How does a small helical protein grip a surface crowded with arginine? Each arginine offers a positive charge, hydrogen-bond donors and a greasy stem, but water competes for every polar contact. The site here, on a MerR family transcriptional regulator from Gammaproteobacteria, spreads its arginines across helices, strands and loops, next to a tyrosine.

The target sequence is: MRTSELAQQAQVSPETVRYYTRSGLLVASRNTSNGYREYGYQALTRLRFIRKARQIGFSLKEITEILEYENQANSPCYRVKELLSLKIPETQQQIAELQRHLVSMQNTLQSWSNQAESTPDGHSICRLIEQWSEPDAQEED

The starting minibinder, 81 residues long, is: NRLRRELAYLYAKLDYLEDLMDMAEDTKAKSEKRLKTAGGETAEFLRGLIAFLQKVINFLDRRIRAVWRRYKEVARMIAAQ

Here is the predicted structure of the unmutated complex.
């Protein structure tokens, strides 16, 4: 299979196939008669795995680590489960941080509703932002 | 040695030329799809672009095949040492 055919069968863009080949995640051979890159069924299997792992939420760095376990004759499934179990609490923590930020933005906007507009003087852009102070993190418990 | 350095250079050149080929083929295919629903000046522009990209593809194909022939020749020379 050439790049475009592999991309179509794996449901990724041709640019993605090229990127993964340059970074070593996919291996191609050369056609002996014309010199074009060719991908085999092993490349298709690997690309489908990478696509699904990306959809679950793994980074390319994590996917590379998982595939290295396969090369070492270890079961990659244990590493996949381990990585996902670490990602879940990290994701929960990110959600909590975003929720806290949303509350801070809502409070800031409310505090601005009581403020008068600044007088133009050539030295101020917007007093609302210039006078703003970050809330004390300890009050967020 | 020089032969092994040339072999590595030719392999990298094949990778580079094929990246350009893939980009040209992709752009041509997208332009052909757009042409099916285009009219007027847009269609005329797309026909010109498609013709130009075909010339680029033909040139790159000739270059890839020539570089591959040289690659195989250098590989045979190394094997004969």

Every structure and outcome below comes from computer prediction, and no binding has been measured. The binder's first helix presents acidic side chains to the target's Arg2, Arg30 and Arg37, while its second helix meets the target's stretch from Arg30 to Tyr36. Each variant is built on, and compared with, the best design so far, called the reference. Mutations always refer to the binder and arrive in threes, so explanations are inferences about a group.

We begin with D22E, W68T and K72T. The binder's Asp22 pairs with target Arg2, its Trp68 lies across target Arg30, Thr32, Asn34 and Gly35, and both Trp68 and Lys72 hydrogen-bond to the Thr32 backbone. The model reports impaired binding. It cannot place the variant reliably, perhaps because threonine is too small to cover the loop as tryptophan does.

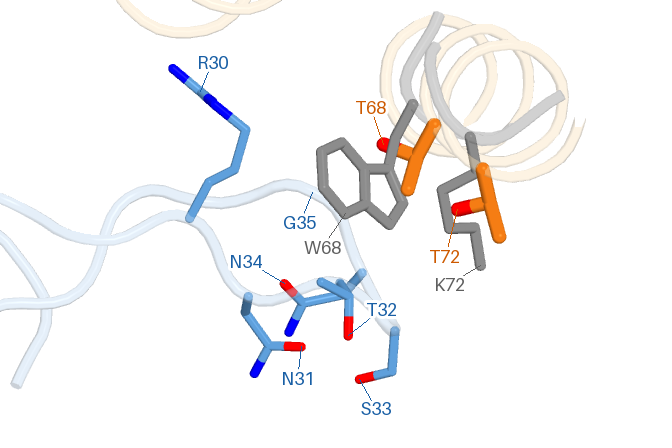
W68T and K72T beside target Arg30 to Gly35, with old side chains gray, new ones orange and target residues blue. Dashes in these pictures mark polar contacts in a single prediction; the description keeps to bonds found in a majority of the models.

Next come D15W, M23Y and D26Y. The binder's Asp15 forms a salt bridge with target Arg30, while Met23 and Asp26 have no lasting partners. This variant is predicted to engage the target about as tightly as the reference, which stays. Its Trp15 rests against target Thr21, Arg22 and Arg37, and its Tyr26 against Pro14. That packing may offset the lost salt bridge and the contacts lost from binder Tyr11 to target Arg30 and binder Glu18 to target Tyr36.

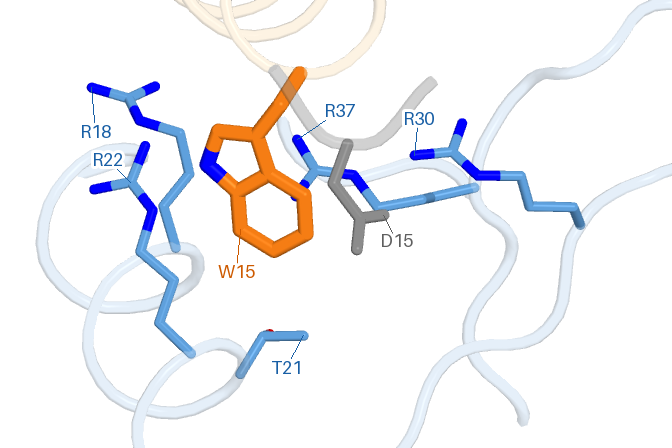
D15W among target Thr21, Arg22, Arg30 and Arg37.

In L14Y, D61H and R65H, the binder gives up Leu14, which leans on target Arg30, Asp61, which hydrogen-bonds to target Tyr36, and Arg65, which grazes Asn34 and Tyr36. The prediction is a large step down from the reference. No dependable complex emerges, and losing the Asp61 hydrogen bond is one possible cause.

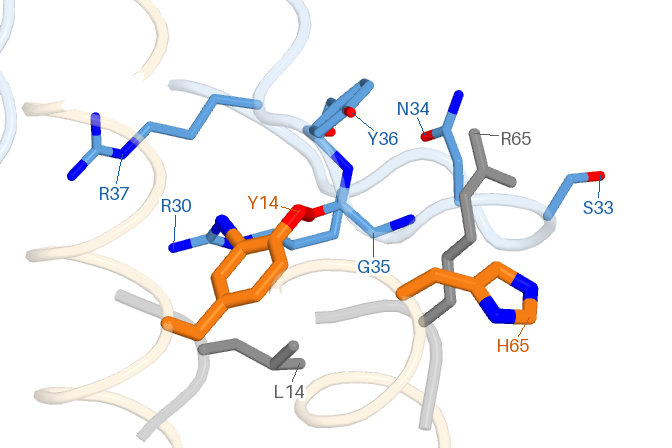
L14Y and R65H near target Arg30, Asn34 and Tyr36.

Now take E18R, D22L and D61F. The binder's Glu18 bridges target Arg30 and Arg37, touches Tyr36 and hydrogen-bonds to the Arg37 backbone; its Asp22 and Asp61 hold target Arg2 and Tyr36. When modelled, the mutations hurt binding badly, leaving the position of the binder uncertain. Removing three acids and aiming an arginine at other arginines probably trades attraction for repulsion.

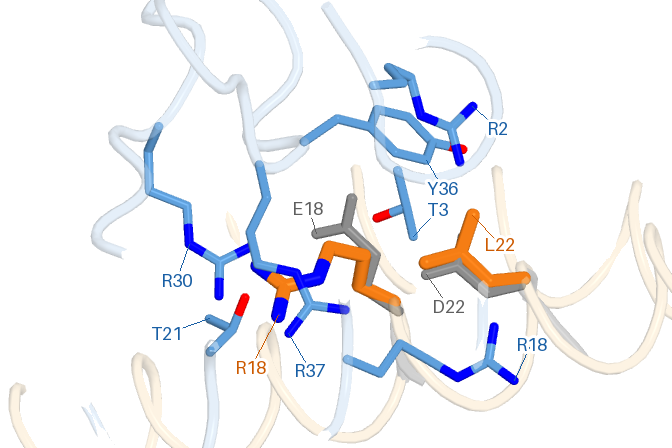
E18R and D22L laid onto the reference's pose, near target Arg2, Arg30 and Arg37.

Y11D, D15E and E18F change the binder's Tyr11, Asp15 and Glu18, all of which contact target Arg30. Predicted affinity turns out lower, with no trustworthy arrangement to inspect. Phenylalanine cannot supply the polar bonds of Glu18, and the acid added at position 11 apparently does not compensate.

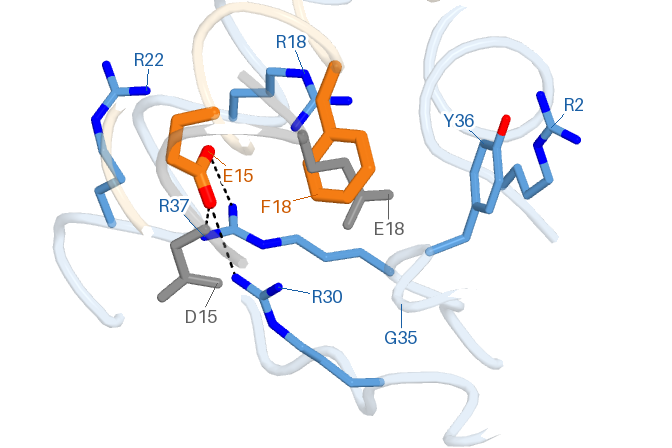
E18F and D15E near target Arg30, Tyr36 and Arg37.

D15W returns with I64W and R65L. In the reference, Asp15 pairs with target Arg30, Ile64 sits against target Tyr36, and Arg65 skims Asn34 and Tyr36. The model indicates severely impaired binding and finds no settled placement. Since D15W was tolerated in other company, suspicion falls on the second helix, where tryptophan may crowd the target's tyrosine.

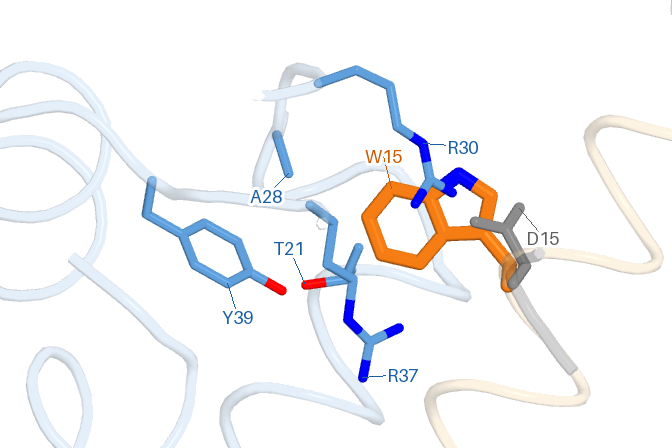
D15W near target Thr21, Arg30 and Arg37.

Consider D22N, D26S and W68L. The binder's Asp22 pairs with target Arg2, its Asp26 has no regular contact, and its Trp68 covers the target's Thr32 loop. This variant is expected to bind far less tightly than the reference. Its docking is uncertain, but it sheds negative charge, and leucine lacks both the broad face and the hydrogen-bond donor of tryptophan.

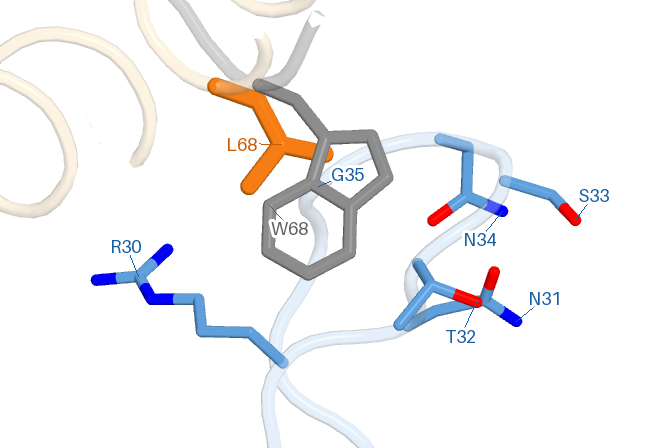
W68L beside target Arg30 to Gly35.

Another variant combines M21F, D22E and M23E. The binder's Met21 only brushes target Arg2 and Tyr36, Asp22 pairs with Arg2, and Met23 has no stable contact. The prediction is a large improvement, and this becomes the reference. Phe21 now packs against target Tyr36, while Glu22 hydrogen-bonds to target Thr3 and bridges Arg18 and Arg37. The binder's Asp26 also gains target Pro14 and Arg18, and its Glu18 picks up Arg2.

An aromatic partner for the tyrosine and an acid with longer reach plausibly outweigh the costs: binder Glu23 sits near the like-charged target Glu15, and binder Glu25 and Lys72 lose their bonds. D22E also appeared in the weaker variant with W68T and K72T, so it guarantees nothing alone.

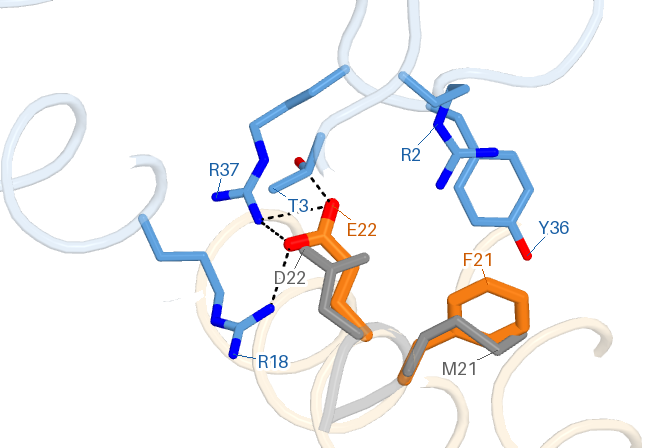
D22E and M21F with target Thr3, Arg18, Tyr36 and Arg37.

On this background we try L14E, E18Q and E22A. The binder's Leu14 now just grazes target Arg30, while its Glu18 and Glu22 together reach target Arg2, Arg18, Arg30 and Arg37. In the model these mutations greatly hurt binding, and no convincing complex forms. An acid at position 14 seems unable to replace the two removed from the middle of the interface.

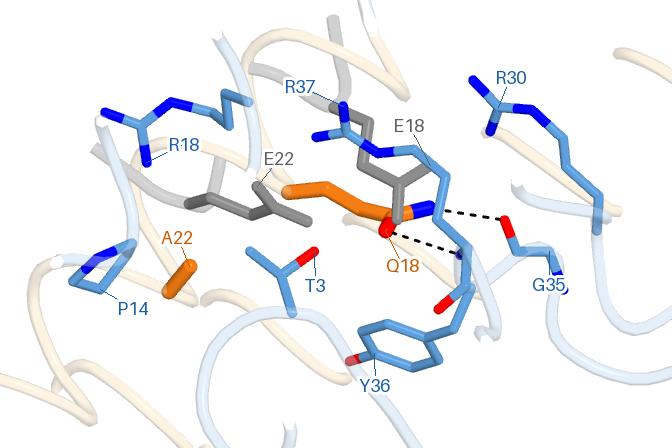
E18Q and E22A near target Thr3, Arg18, Arg30 and Arg37.

E18Y, E23D and K72I replace the binder's Glu18, with its arginine partners, Glu23, close to target Glu15, and Lys72, lightly touching target Thr32. Computed affinity comes out lower. Tyr18 keeps the packing against target Tyr36 and Arg37 but loses the polar bonds, which may explain the decline. Asp23 remains near the target's like charge, and Ile72 finds no partner.

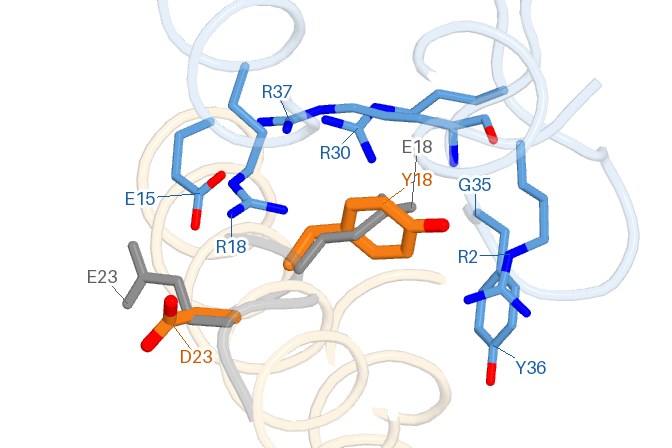
E18Y and E23D with target Glu15, Tyr36 and Arg37.

Then come E18S, T27L and K30R. The binder's Glu18 bridges target Arg2, Arg30 and Arg37, whereas its Thr27 and Lys30 have no persistent contacts. The model reports improved binding, making this the reference. Ser18 simply hydrogen-bonds to target Arg30, Leu27 stays uninvolved, and the binder's new Arg30 brushes target Glu15. Elsewhere, binder Glu25 regains target Arg2, Ile64 reaches Gly35, and Arg65 settles against Asn34.

Why would giving up salt bridges help? A small polar residue may let the helices seat better while neighbouring acids serve the arginines, though the other two mutations could contribute.

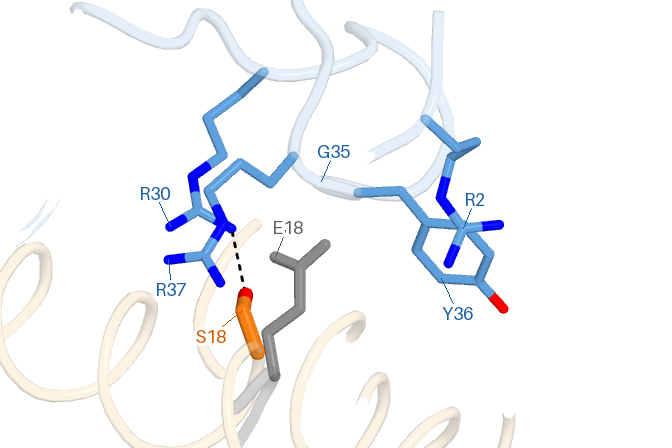
E18S with target Arg2, Arg30 and Arg37.

S18Q, F21M and F59Y alter the binder's Ser18, bonded to target Arg30, Phe21, against target Tyr36, and Phe59, which has no regular target contact. The variant is predicted to hold less tightly than the reference. Gln18 keeps the hydrogen bond and adds contacts with target Tyr36 and Arg37, and Met21 still meets Tyr36. However, binder Ile64, Arg65 and Lys72 lose contacts with the target's Thr32 to Gly35 stretch, suggesting that local gains come at the second helix's expense.

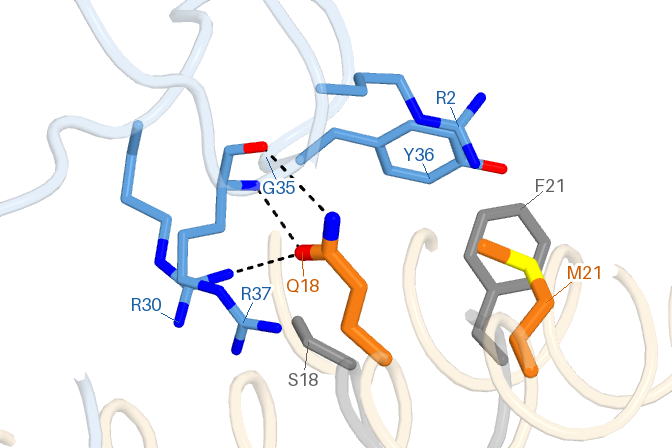
S18Q and F21M with target Arg30, Tyr36 and Arg37.

Turn to D15N, F21W and E23D. The binder's Asp15 now bridges target Arg30 and Arg37, Phe21 meets Tyr36, and Glu23 skims target Arg18. The computed result is a large regression. Asn15 retains only a hydrogen bond to target Arg30, and Asp23 pairs with Arg18 but approaches Glu15. Trp21 still meets Tyr36, yet binder Glu25 loses target Arg2 and Ile64 loses Gly35. Lost charge and an oversized ring may both matter.

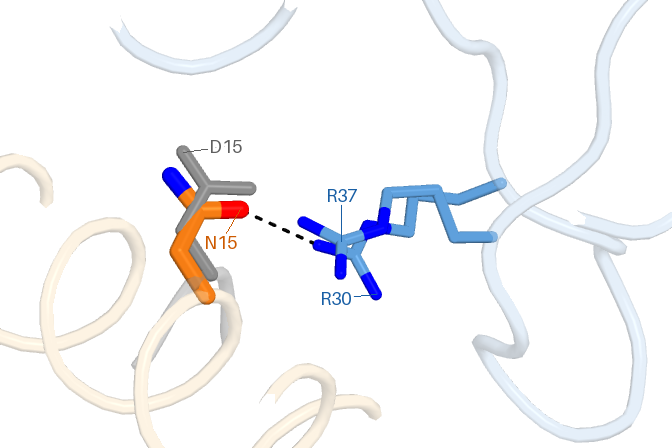
D15N with target Arg30 and Arg37.

F21G, E25W and W68L remove the binder's Phe21 from target Tyr36, Glu25 from target Arg2, and Trp68 from the Thr32 loop. Modelling says this hurts binding considerably. Gly21 and Trp25 make only glancing contacts, and Leu68 reaches just target Thr32. The binder's Glu22 also leaves target Thr3, Arg18 and Arg37 for Arg2 and Tyr36, as though the helix shifts without its aromatic supports.

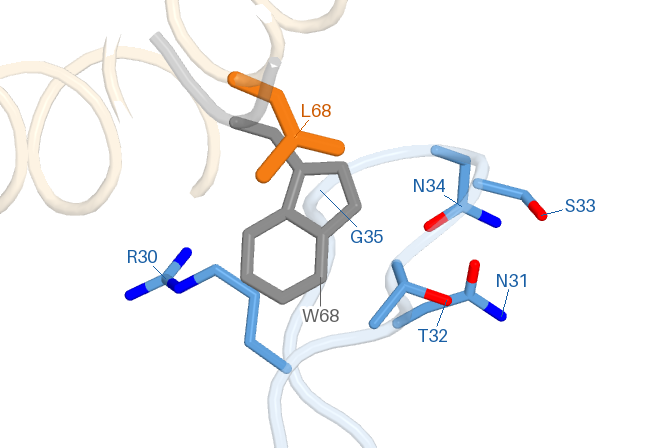
W68L against target Thr32 and the surrounding loop.

With S18A, E22P and E23Y, the binder changes Ser18, bonded to target Arg30, Glu22, which holds target Thr3, Arg18 and Arg37, and Glu23, at the fringe of Arg18. Expected affinity turns out much lower, with no reliable binding mode. Alanine has no hydroxyl, and proline both removes a charge and tends to break a helix.

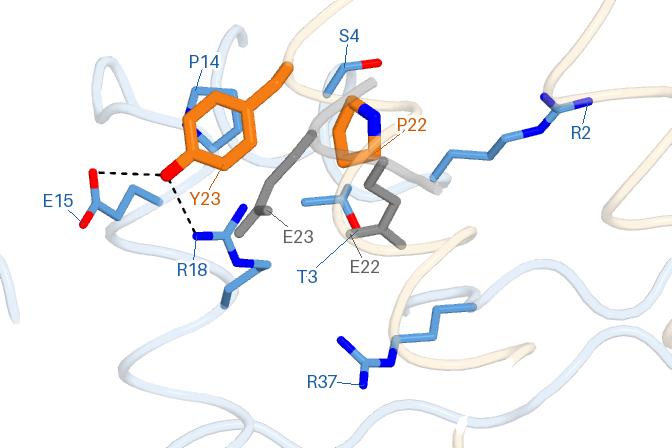
E22P and E23Y near target Thr3, Glu15, Arg18 and Arg37.

S18R, E22L and D61A replace the binder's polar links from Ser18 to target Arg30, Glu22 to Thr3, Arg18 and Arg37, and Asp61 to Tyr36. The model shows strongly impaired binding and cannot settle on a complex. As with the earlier arginine at position 18, added positive charge and lost acids probably work against this basic surface.

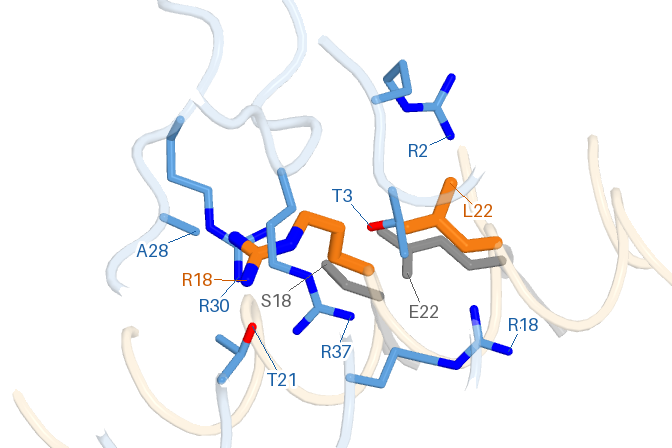
E22L and S18R laid onto the reference's pose, near target Arg18, Arg30 and Arg37.

Now consider L14Q, E22L and R30S. The binder's Leu14 and Arg30 only graze target Arg30 and Glu15, respectively, while its Glu22 bonds to target Thr3, Arg18 and Arg37. The variant is predicted to engage far less tightly than the reference, and its placement is unresolved. Because the other two contacts are marginal, losing Glu22 is the likeliest cause.

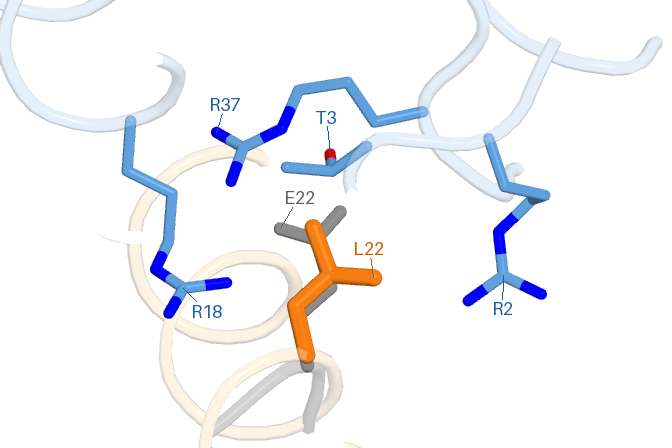
E22L laid onto the reference's pose, near target Thr3, Arg18 and Arg37.

D15S, E25R and R30A act on the binder's Asp15, paired with target Arg30 and Arg37, Glu25, paired with target Arg2, and Arg30, near target Glu15. The prediction is a step down. Ser15 scarcely reaches the arginines, Ala30 has no partner, and Arg25 faces the like charge of target Arg2. A new bridge from binder Glu23 to target Arg18 apparently cannot make up the difference.

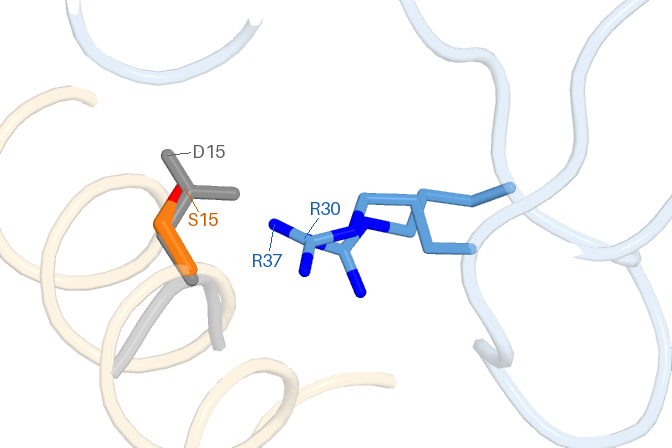
D15S with target Arg30 and Arg37.

D19A, D61Y and R65N change the binder's Asp19, which rests against target Arg18 and bridges Arg22 and Arg37, Asp61, bonded to target Tyr36, and Arg65, against target Asn34. In the model they hurt binding sharply, leaving no credible placement. Both helices give up existing contacts at once, so the blame cannot be divided.

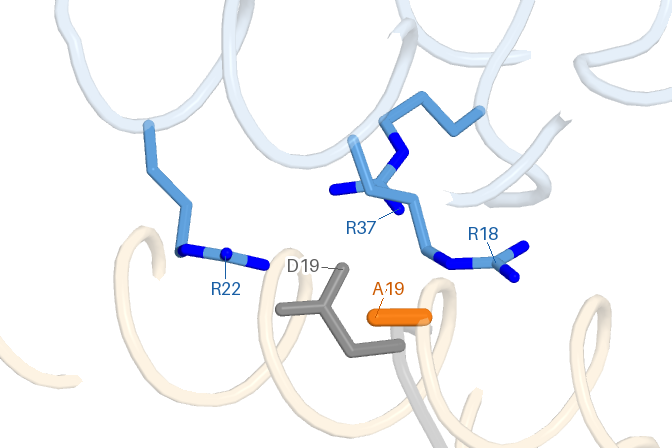
D19A laid onto the reference's pose, near target Arg18, Arg22 and Arg37.

The best design overall therefore carries M21F, D22E and M23E together with E18S, T27L and K30R. It is predicted to bind far better than the starting design, through a confidently modelled interface.

Its sequence is: NRLRRELAYLYAKLDYLSDLFEEAEDLKARSEKRLKTAGGETAEFLRGLIAFLQKVINFLDRRIRAVWRRYKEVARMIAAQ

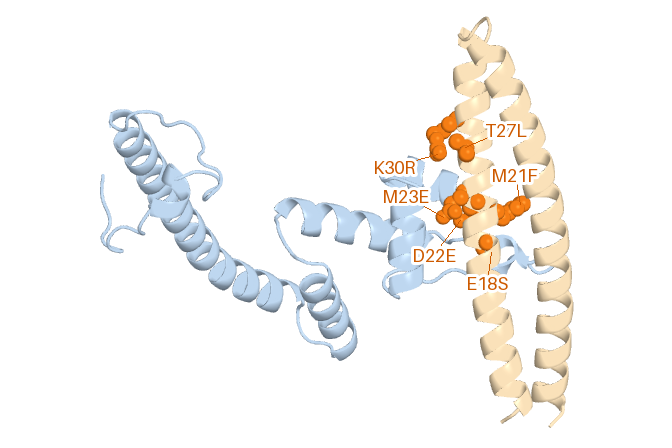
The final complex, with the target pale blue, the binder pale orange and side chains that differ from the start as orange spheres.

For this target, the predictions favor an acidic face on the binder's first helix. Asp15, Asp19, Glu22, Glu25 and Asp26 share the target's Arg2, Arg18, Arg22, Arg30 and Arg37, with Glu22 also bonding to Thr3. More acid is not always better: the best design has a small polar serine at position 18, and one variant tolerates aromatics at positions 15 and 26.

The predictions also favor surrounding target Tyr36 with the binder's Phe21, Ile64 and hydrogen-bonding Asp61, and covering the target's Thr32 loop with Trp68, flanked by Arg65 and Lys72. They argue against arginine at binder positions 18 or 25, an uncharged residue at 22, a smaller residue at 68, and replacing Asp61. Since no mutation is tested alone, each preference remains an inference from the variants in which it appears.